User: My target is a PqqD family protein from Bacillales, and I have a 65-residue minibinder for it.

Target: MKINPYVRTVDEDGEKVLFDTKRGLFYGIDEIGADIWMGIESGLDMDAIFTLMQHKYAGVSRQQLYIDIETFIAELKRSKLIKKR

Starting binder: SATLAVEAVKQFRKENPELNFTLTVYVKRVSVFPFYIARVEGASEEVLNELFDFFKDYFARKRAQ

Predicted starting complex, target first:
């Protein structure tokens, strides 16, 4: 997974604003979404992101956490904020 | 947050009254994650980049307070 080069980010107290400078759209994501985004920025794949987030969000069932991460990544792809490698 | 982002755009509009653009905000929930989308229409790519730079400065000032 790779971030599209026209996407810019701004940090906001553990949250992020993602700015699509090609389409004139910006997206606010919370701390959990920002953790996923930072994993993608670092070149992590889905399984690596899931492993890191298990440690941070131990109160969520493993299956539900995986589904939530997968669902969020699918939305990033649908919104053209990230692309397949 | 959506509120702070909208405030930043309003302030940008006040500082650049000659620019014409519209802002529409949608709140969307993706699974349990809050996720909002704001659309800026009528702004050139140059104006959008200026808005991004403004966001960076605006949020940096808010964190310093």
């Amino acid at each position: 997974m790779k971030i599209n080069p026209y996407v810019r980010t701004v940090d906001e107290d553990g949250e992020k604003v993602l700015f699509d400078t090609k389409r004139g759209l910006f997206y606010g994501i919370d701390e959990i979404g920002a953790d996923i985004w930072m994993g993608i920025e670092s070149g992590l794949d889905m399984d690596a992101i899931f492993t890191l987030m298990q440690h941070k969000y131990a109160g969520v069932s493993r299956q539900q956490l995986y589904i939530d991460i997968e669902t969020f990544i699918a939305e990033l792809k649908r919104s053209k904020l990230i692309k397949k490698r | 947050s959506a509120t702070l982002a909208v405030e930043a755009v309003k302030q940008f509009r006040k500082e650049n009254p000659e620019l014409n653009f519209t802002l529409t905000v949608y709140v969307k929930r993706v699974s349990v994650f809050p996720f909002y989308i704001a659309r800026v229409e009528g702004a050139s790519e140059e104006v959008l980049n200026e808005l991004f730079d403004f966001f960076k400065d605006y949020f940096a000032r808010k964190r310093a307070q």

How does the binder sit?

Advisor: Its second strand pairs with a target strand, through backbone hydrogen bonds from binder Y36, A38 and V40 to target G28, F26 and G24. Binder F33 and F35 reach toward the target's helices, while L48, F52, F55 and F59, on the binder's second helix, cover the target's sheet around V10, V17, F19 and F26.

These structures and all binding outcomes are model predictions, so experiments might show otherwise. Each mutant is built on and compared with the template, meaning the best design so far.

User: What does the replacement Y36H do?

Advisor: Predicted binding is essentially unchanged. Histidine gives up tyrosine's packing against target F26, Y27 and G28 but keeps the backbone hydrogen bond to G28, which suggests that strand pairing matters more here than the large ring. The starting design remains the template.

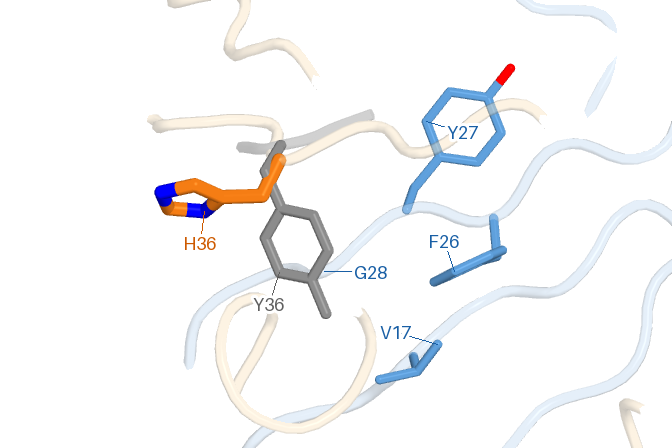
Y36H near target F26, Y27 and G28, with the old side chain gray, the new one orange and target residues blue. In every panel, a dashed line is a polar contact in that particular model; the description keeps to bonds found in a majority of the models.

User: And F59V, on the second helix?

Advisor: It brings a large predicted gain and becomes the template. Phenylalanine lies against target V10 and V17, whereas valine touches only V10, and binder F55 now reaches V10 too. The smaller side chain may let the helix settle more comfortably onto the sheet.

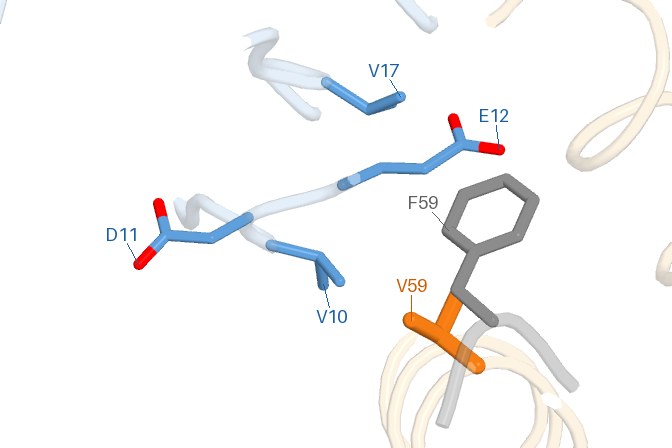
F59V beside target V10, E12 and V17.

User: What about F35L with V59E?

Advisor: The pair gives a predicted loss. On the second strand, F35 contacts target I29, F72 and E75, while leucine meets Y27 instead. Glutamate at 59 still touches target V10, but puts a negative charge near an acidic stretch of the target. Either replacement could be responsible, and neither is kept.

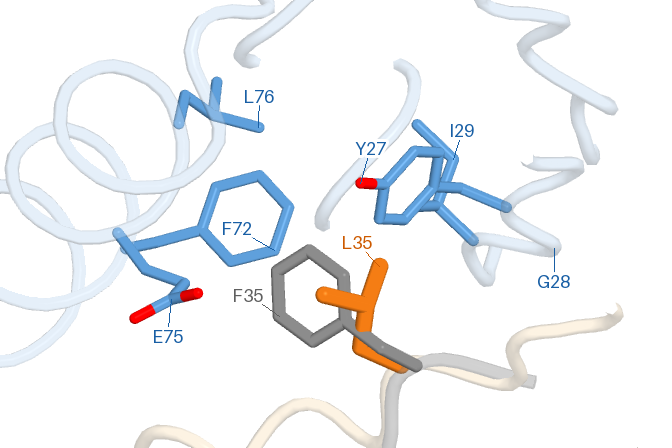
F35L among target Y27, I29, F72 and E75.

User: How do F33R and L48W fare together?

Advisor: The predicted loss is large, and the mutant has no reliable bound arrangement. In the template, F33 nestles among target I32, I36, D68 and F72, and L48 rests on target F19 and G24. Charge in the first site or bulk in the second could be disruptive, but there are no dependable new contacts to judge from.

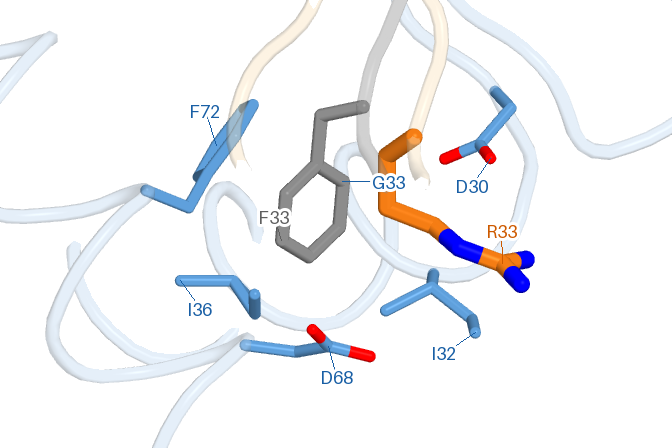
F33R with target I32, I36, D68 and F72.

User: What happens with V59W?

Advisor: A predicted loss follows, so valine stays. Tryptophan keeps the contact with target V10 and adds E12, yet touching more does not help. Since phenylalanine also trails valine, bulky aromatic rings seem to fit poorly at this end of the helix.

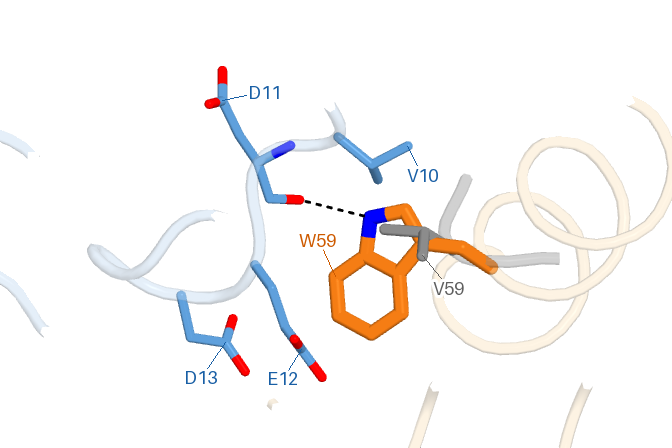
V59W next to target V10, D11 and E12.

User: And R39Y combined with F55L?

Advisor: That mutant suffers a large predicted loss. Tyrosine at strand position 39 lies on target L25, as arginine does. Leucine at 55 holds target V10 but no longer reaches V17 or F26, and binder L51 also comes off F26. Thinner coverage of this hydrophobic patch is a plausible cause, though the two replacements are not separated.

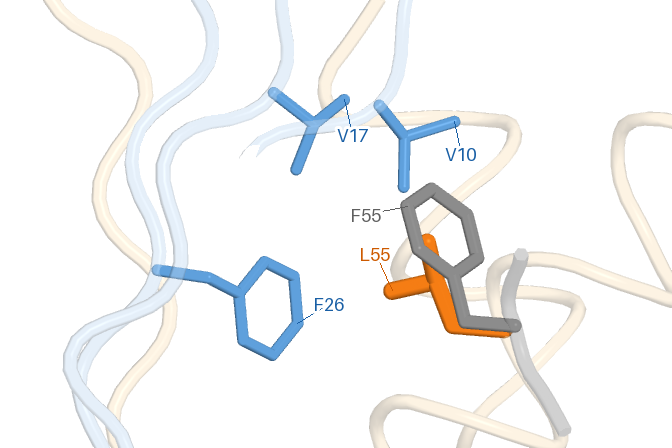
F55L over target V10, V17 and F26.

User: What of Y36H together with F55Y?

Advisor: This is a predicted gain, and both enter the template. Y55 preserves the ring's packing on target V10, V17 and F26 and adds a hydrogen bond to E12. H36 turns to target L25 and Y27, binder F35 takes over the backbone bond to target G28, and binder K28 loses its salt bridge to target E75. Y36H alone is neutral in the starting design, which points to F55Y, although the two may cooperate.

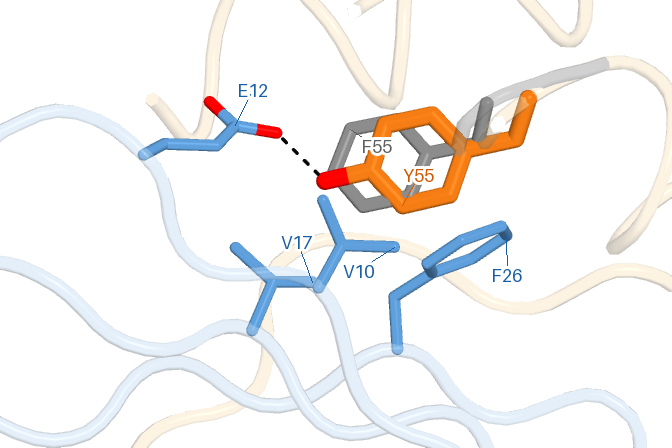
F55Y with target V10, E12, V17 and F26.

User: How does N49Q compare?

Advisor: It comes out about level in predicted binding, and the template stands. On the second helix, glutamine retains asparagine's hydrogen bond to target R8 and drops its packing against T21, apparently at little cost.

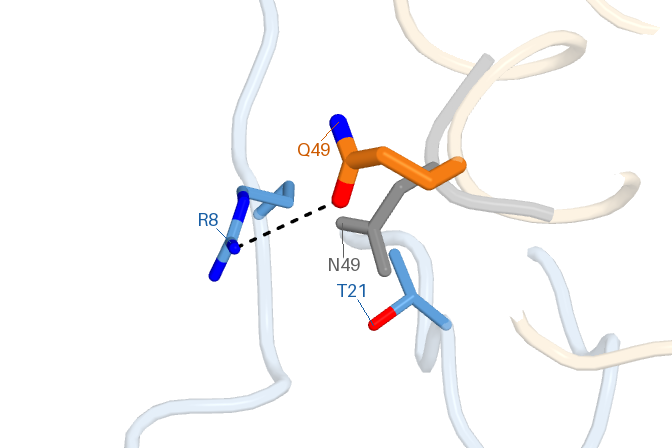
N49Q near target R8 and T21.

User: And F35H?

Advisor: No appreciable change is predicted, so F35 stays. In this template it touches target G28 and bonds to it backbone to backbone. Histidine does both and adds another hydrogen bond to that backbone. Either flat ring seems to serve in this arrangement.

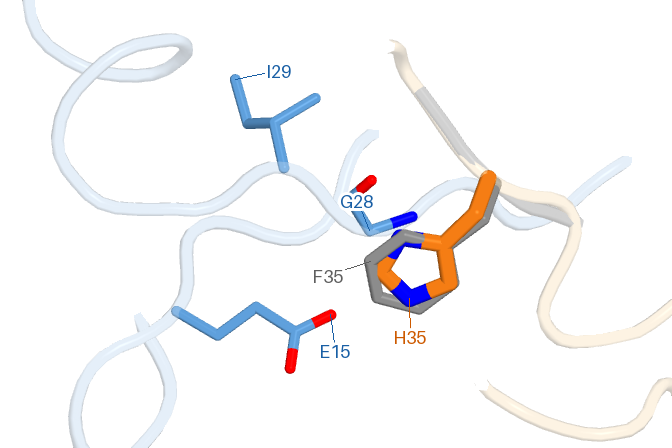
F35H beside target E15, G28 and I29.

User: What does F52V do?

Advisor: It produces a predicted loss and is set aside. From the middle of the second helix, phenylalanine spans target R8, T9, V10 and F19, while valine reaches only R8 and F19. Binder Y55 also loses target F26, and binder V59 loses target V10, so the large ring probably helps seat the whole helix.

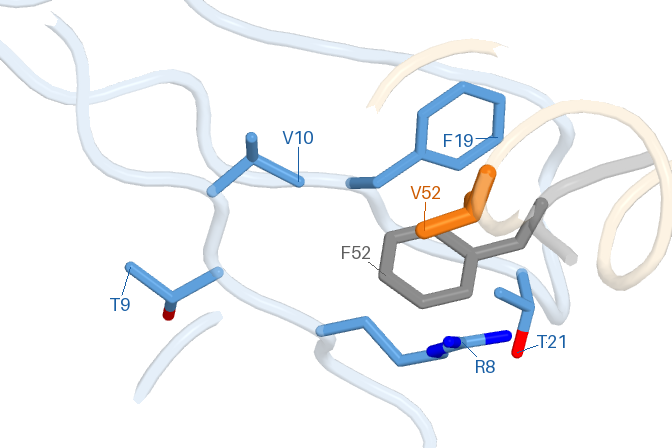
F52V over target R8, T9, V10 and F19.

User: Suppose F33H comes with F52Q?

Advisor: The result is a large predicted loss. Histidine trades packing on target T71 and F72 for contact with I32 and hydrogen bonds to D30 and D68. Glutamine bonds to target R8 and touches F19, but leaves T9 and V10. The binder shifts, and its F35 loses the backbone bond to target G28. The new polar bonds apparently cannot make up for the packing of two phenyl rings.

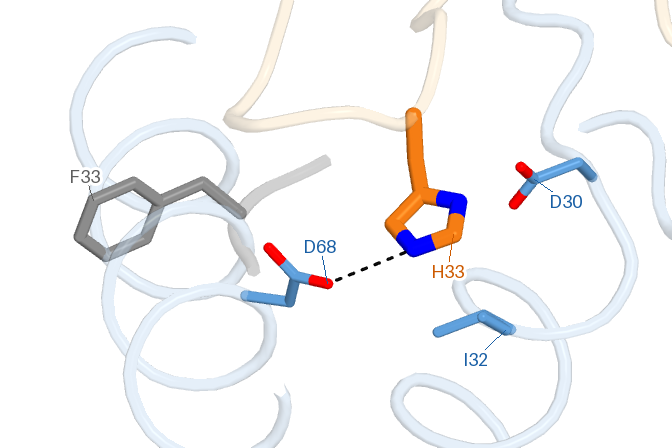
F33H near target D30, I32 and D68, with the old binder laid onto the new pose.

User: What about Y55M?

Advisor: Methionine brings a predicted loss, so tyrosine is retained. The flexible chain contacts target V10, F19 and F26, but misses V17 and the hydrogen bond to E12. Leucine here also misses V17, which suggests that an aromatic ring covers this patch better.

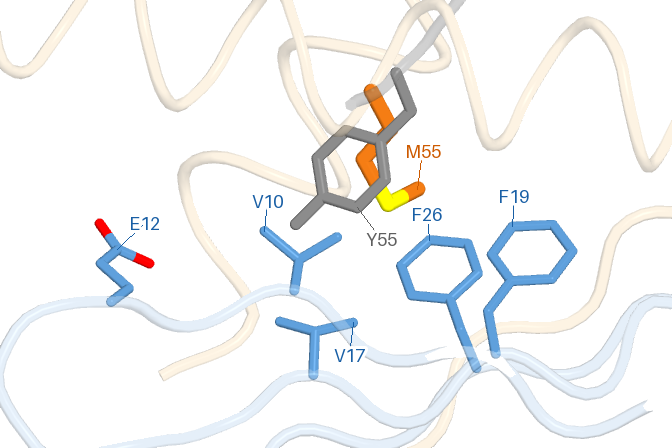
Y55M among target V10, E12, V17, F19 and F26.

User: And N49T?

Advisor: The prediction hardly moves, and the template is unchanged. Threonine loses the hydrogen bond to target R8 and only grazes T21. With asparagine, glutamine and threonine all comparable, that bond appears dispensable.

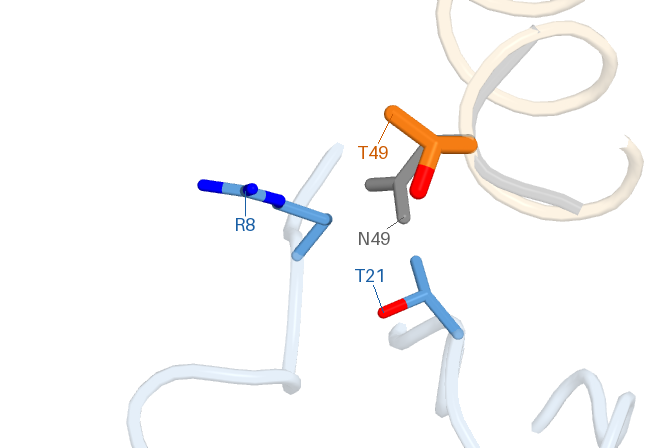
N49T alongside target R8 and T21.

User: How does F33R do when paired with E45N?

Advisor: Together they give a predicted loss. Arginine leaves target T71 and F72 to lie against I32 and form salt bridges with D30 and D68, while binder F35 loses its backbone bond to target G28. On the second helix, E45 only brushes target T21 and K22, whereas asparagine bonds to the T21 backbone. Both mutants carrying F33R fall behind, which casts suspicion on arginine without isolating it.

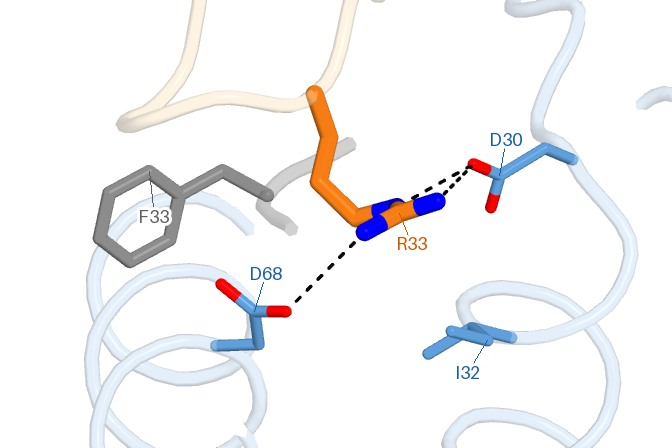
F33R by target D30, I32 and D68, with the old binder superimposed on the new pose.

User: What comes of H36I?

Advisor: Neither a gain nor a loss is predicted, and histidine stays. Isoleucine, a branched residue well suited to strands, rests on the same target residues, L25 and Y27. This position seems to accept quite different shapes.

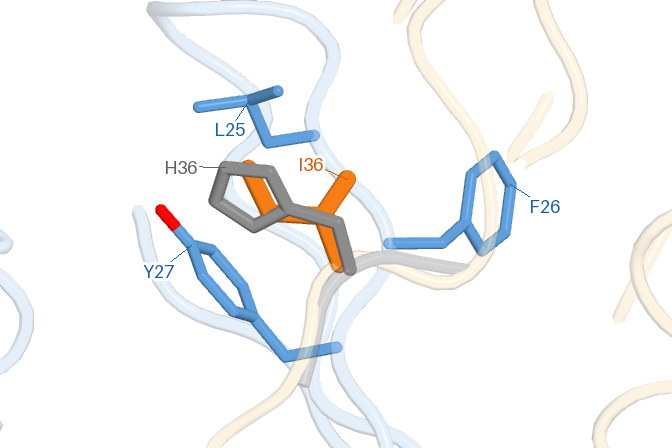
H36I against target L25, F26 and Y27.

User: And F33V plus V59R?

Advisor: Predicted binding is about the same, so neither is carried forward. Valine at 33 touches target E75 in place of T71 and F72. Arginine at 59 keeps target V10, bonds to the D11 backbone and turns the E12 contact into a salt bridge. Both replacements may be harmless, or one may offset the other.

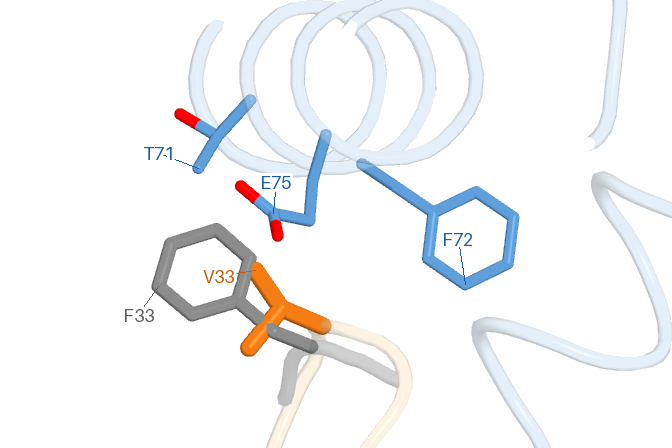
F33V near target T71, F72 and E75.

User: What about H36M with L51Y?

Advisor: They cause a large predicted loss. Methionine leaves target L25 and Y27 and takes over the backbone bond to G28 from binder F35. On the second helix, L51 merely skims target F19 and F26, while tyrosine presses against both. Given the tolerance at 36, crowding at 51 is a reasonable guess, but the contacts do not settle it.

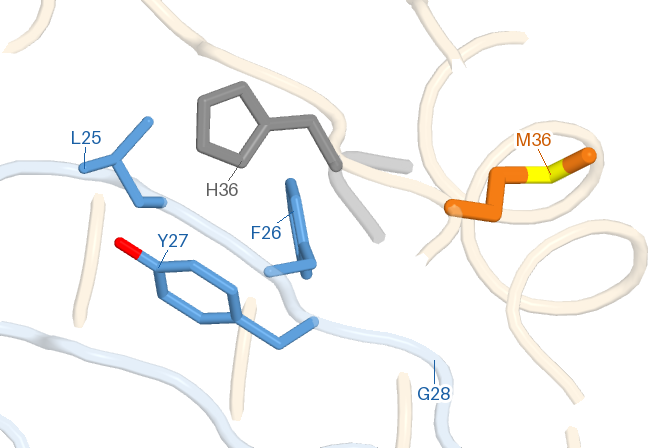
H36M beside target L25, Y27 and G28.

User: How does K28S fare, on the first strand?

Advisor: It makes no real difference to predicted binding, and lysine remains. Serine has no lasting contact with the target, so lysine's salt bridge to target E15 disappears. Surface salt bridges compete with water and often contribute little, which may apply here.

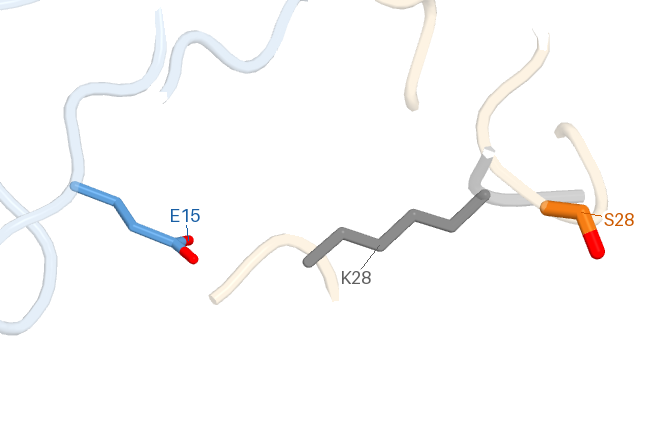
K28S with target E15.

User: And R39M?

Advisor: It yields a predicted gain and becomes the template. Both side chains lie on target L25, but uncharged methionine may be the better partner for a leucine. Contacts also move elsewhere: binder K28 and V30 regain target E75 and binder F33 regains target I32, while binder F35 loses its backbone bond to target G28. The benefit may therefore extend beyond the local packing.

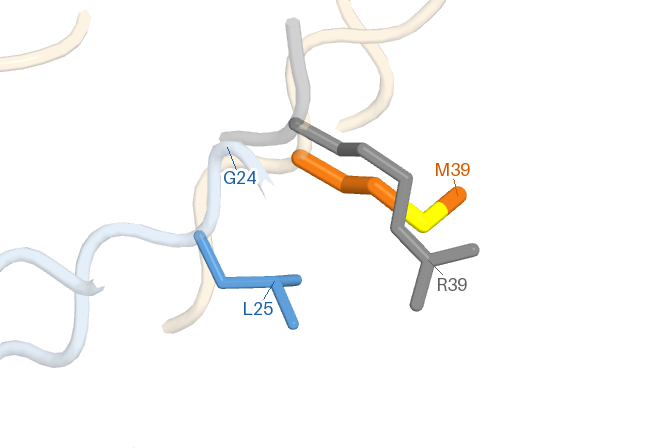
R39M next to target G24 and L25.

User: Which design is best overall?

Advisor: The one carrying Y36H, R39M, F55Y and F59V. It shows a large predicted gain over the start, and its interface is modelled with confidence.

Its sequence: SATLAVEAVKQFRKENPELNFTLTVYVKRVSVFPFHIAMVEGASEEVLNELFDFYKDYVARKRAQ

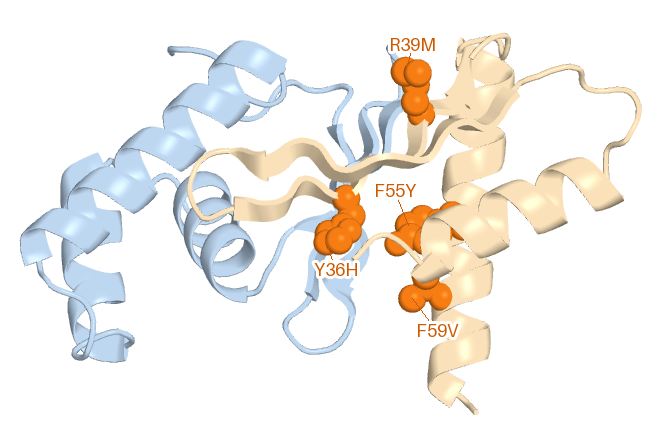
The whole complex, with the target pale blue, the binder pale orange and the side chains that differ from the start as orange spheres.

User: What does this target want from a binder?

Advisor: The predictions favor a paired strand with hydrophobic packing on either side. Binder positions 36, 38 and 40 supply backbone bonds to target G28, F26 and G24. Position 36 accepts tyrosine, histidine or isoleucine, while 39 does better with methionine than arginine against target L25. Toward the target's helices, phenylalanines at binder 33 and 35 cover the area around target F72, though histidine at 35 is tolerated, as is valine at 33 alongside V59R.

On the binder's second helix, they favor phenylalanine at 52 over target R8, V10 and F19, tyrosine at 55 over target V10, V17 and F26, and a compact valine at 59 against target V10. The polar contacts of binder 28 and 49 appear optional.

They argue against bulky rings at 59 and against giving up the rings at 52 and 55. On the weaker evidence of paired replacements, they also disfavor arginine or histidine at 33 and large aromatics in place of the leucines at 48 and 51. Extra hydrogen bonds and salt bridges are no dependable substitute for well-fitted packing on this target.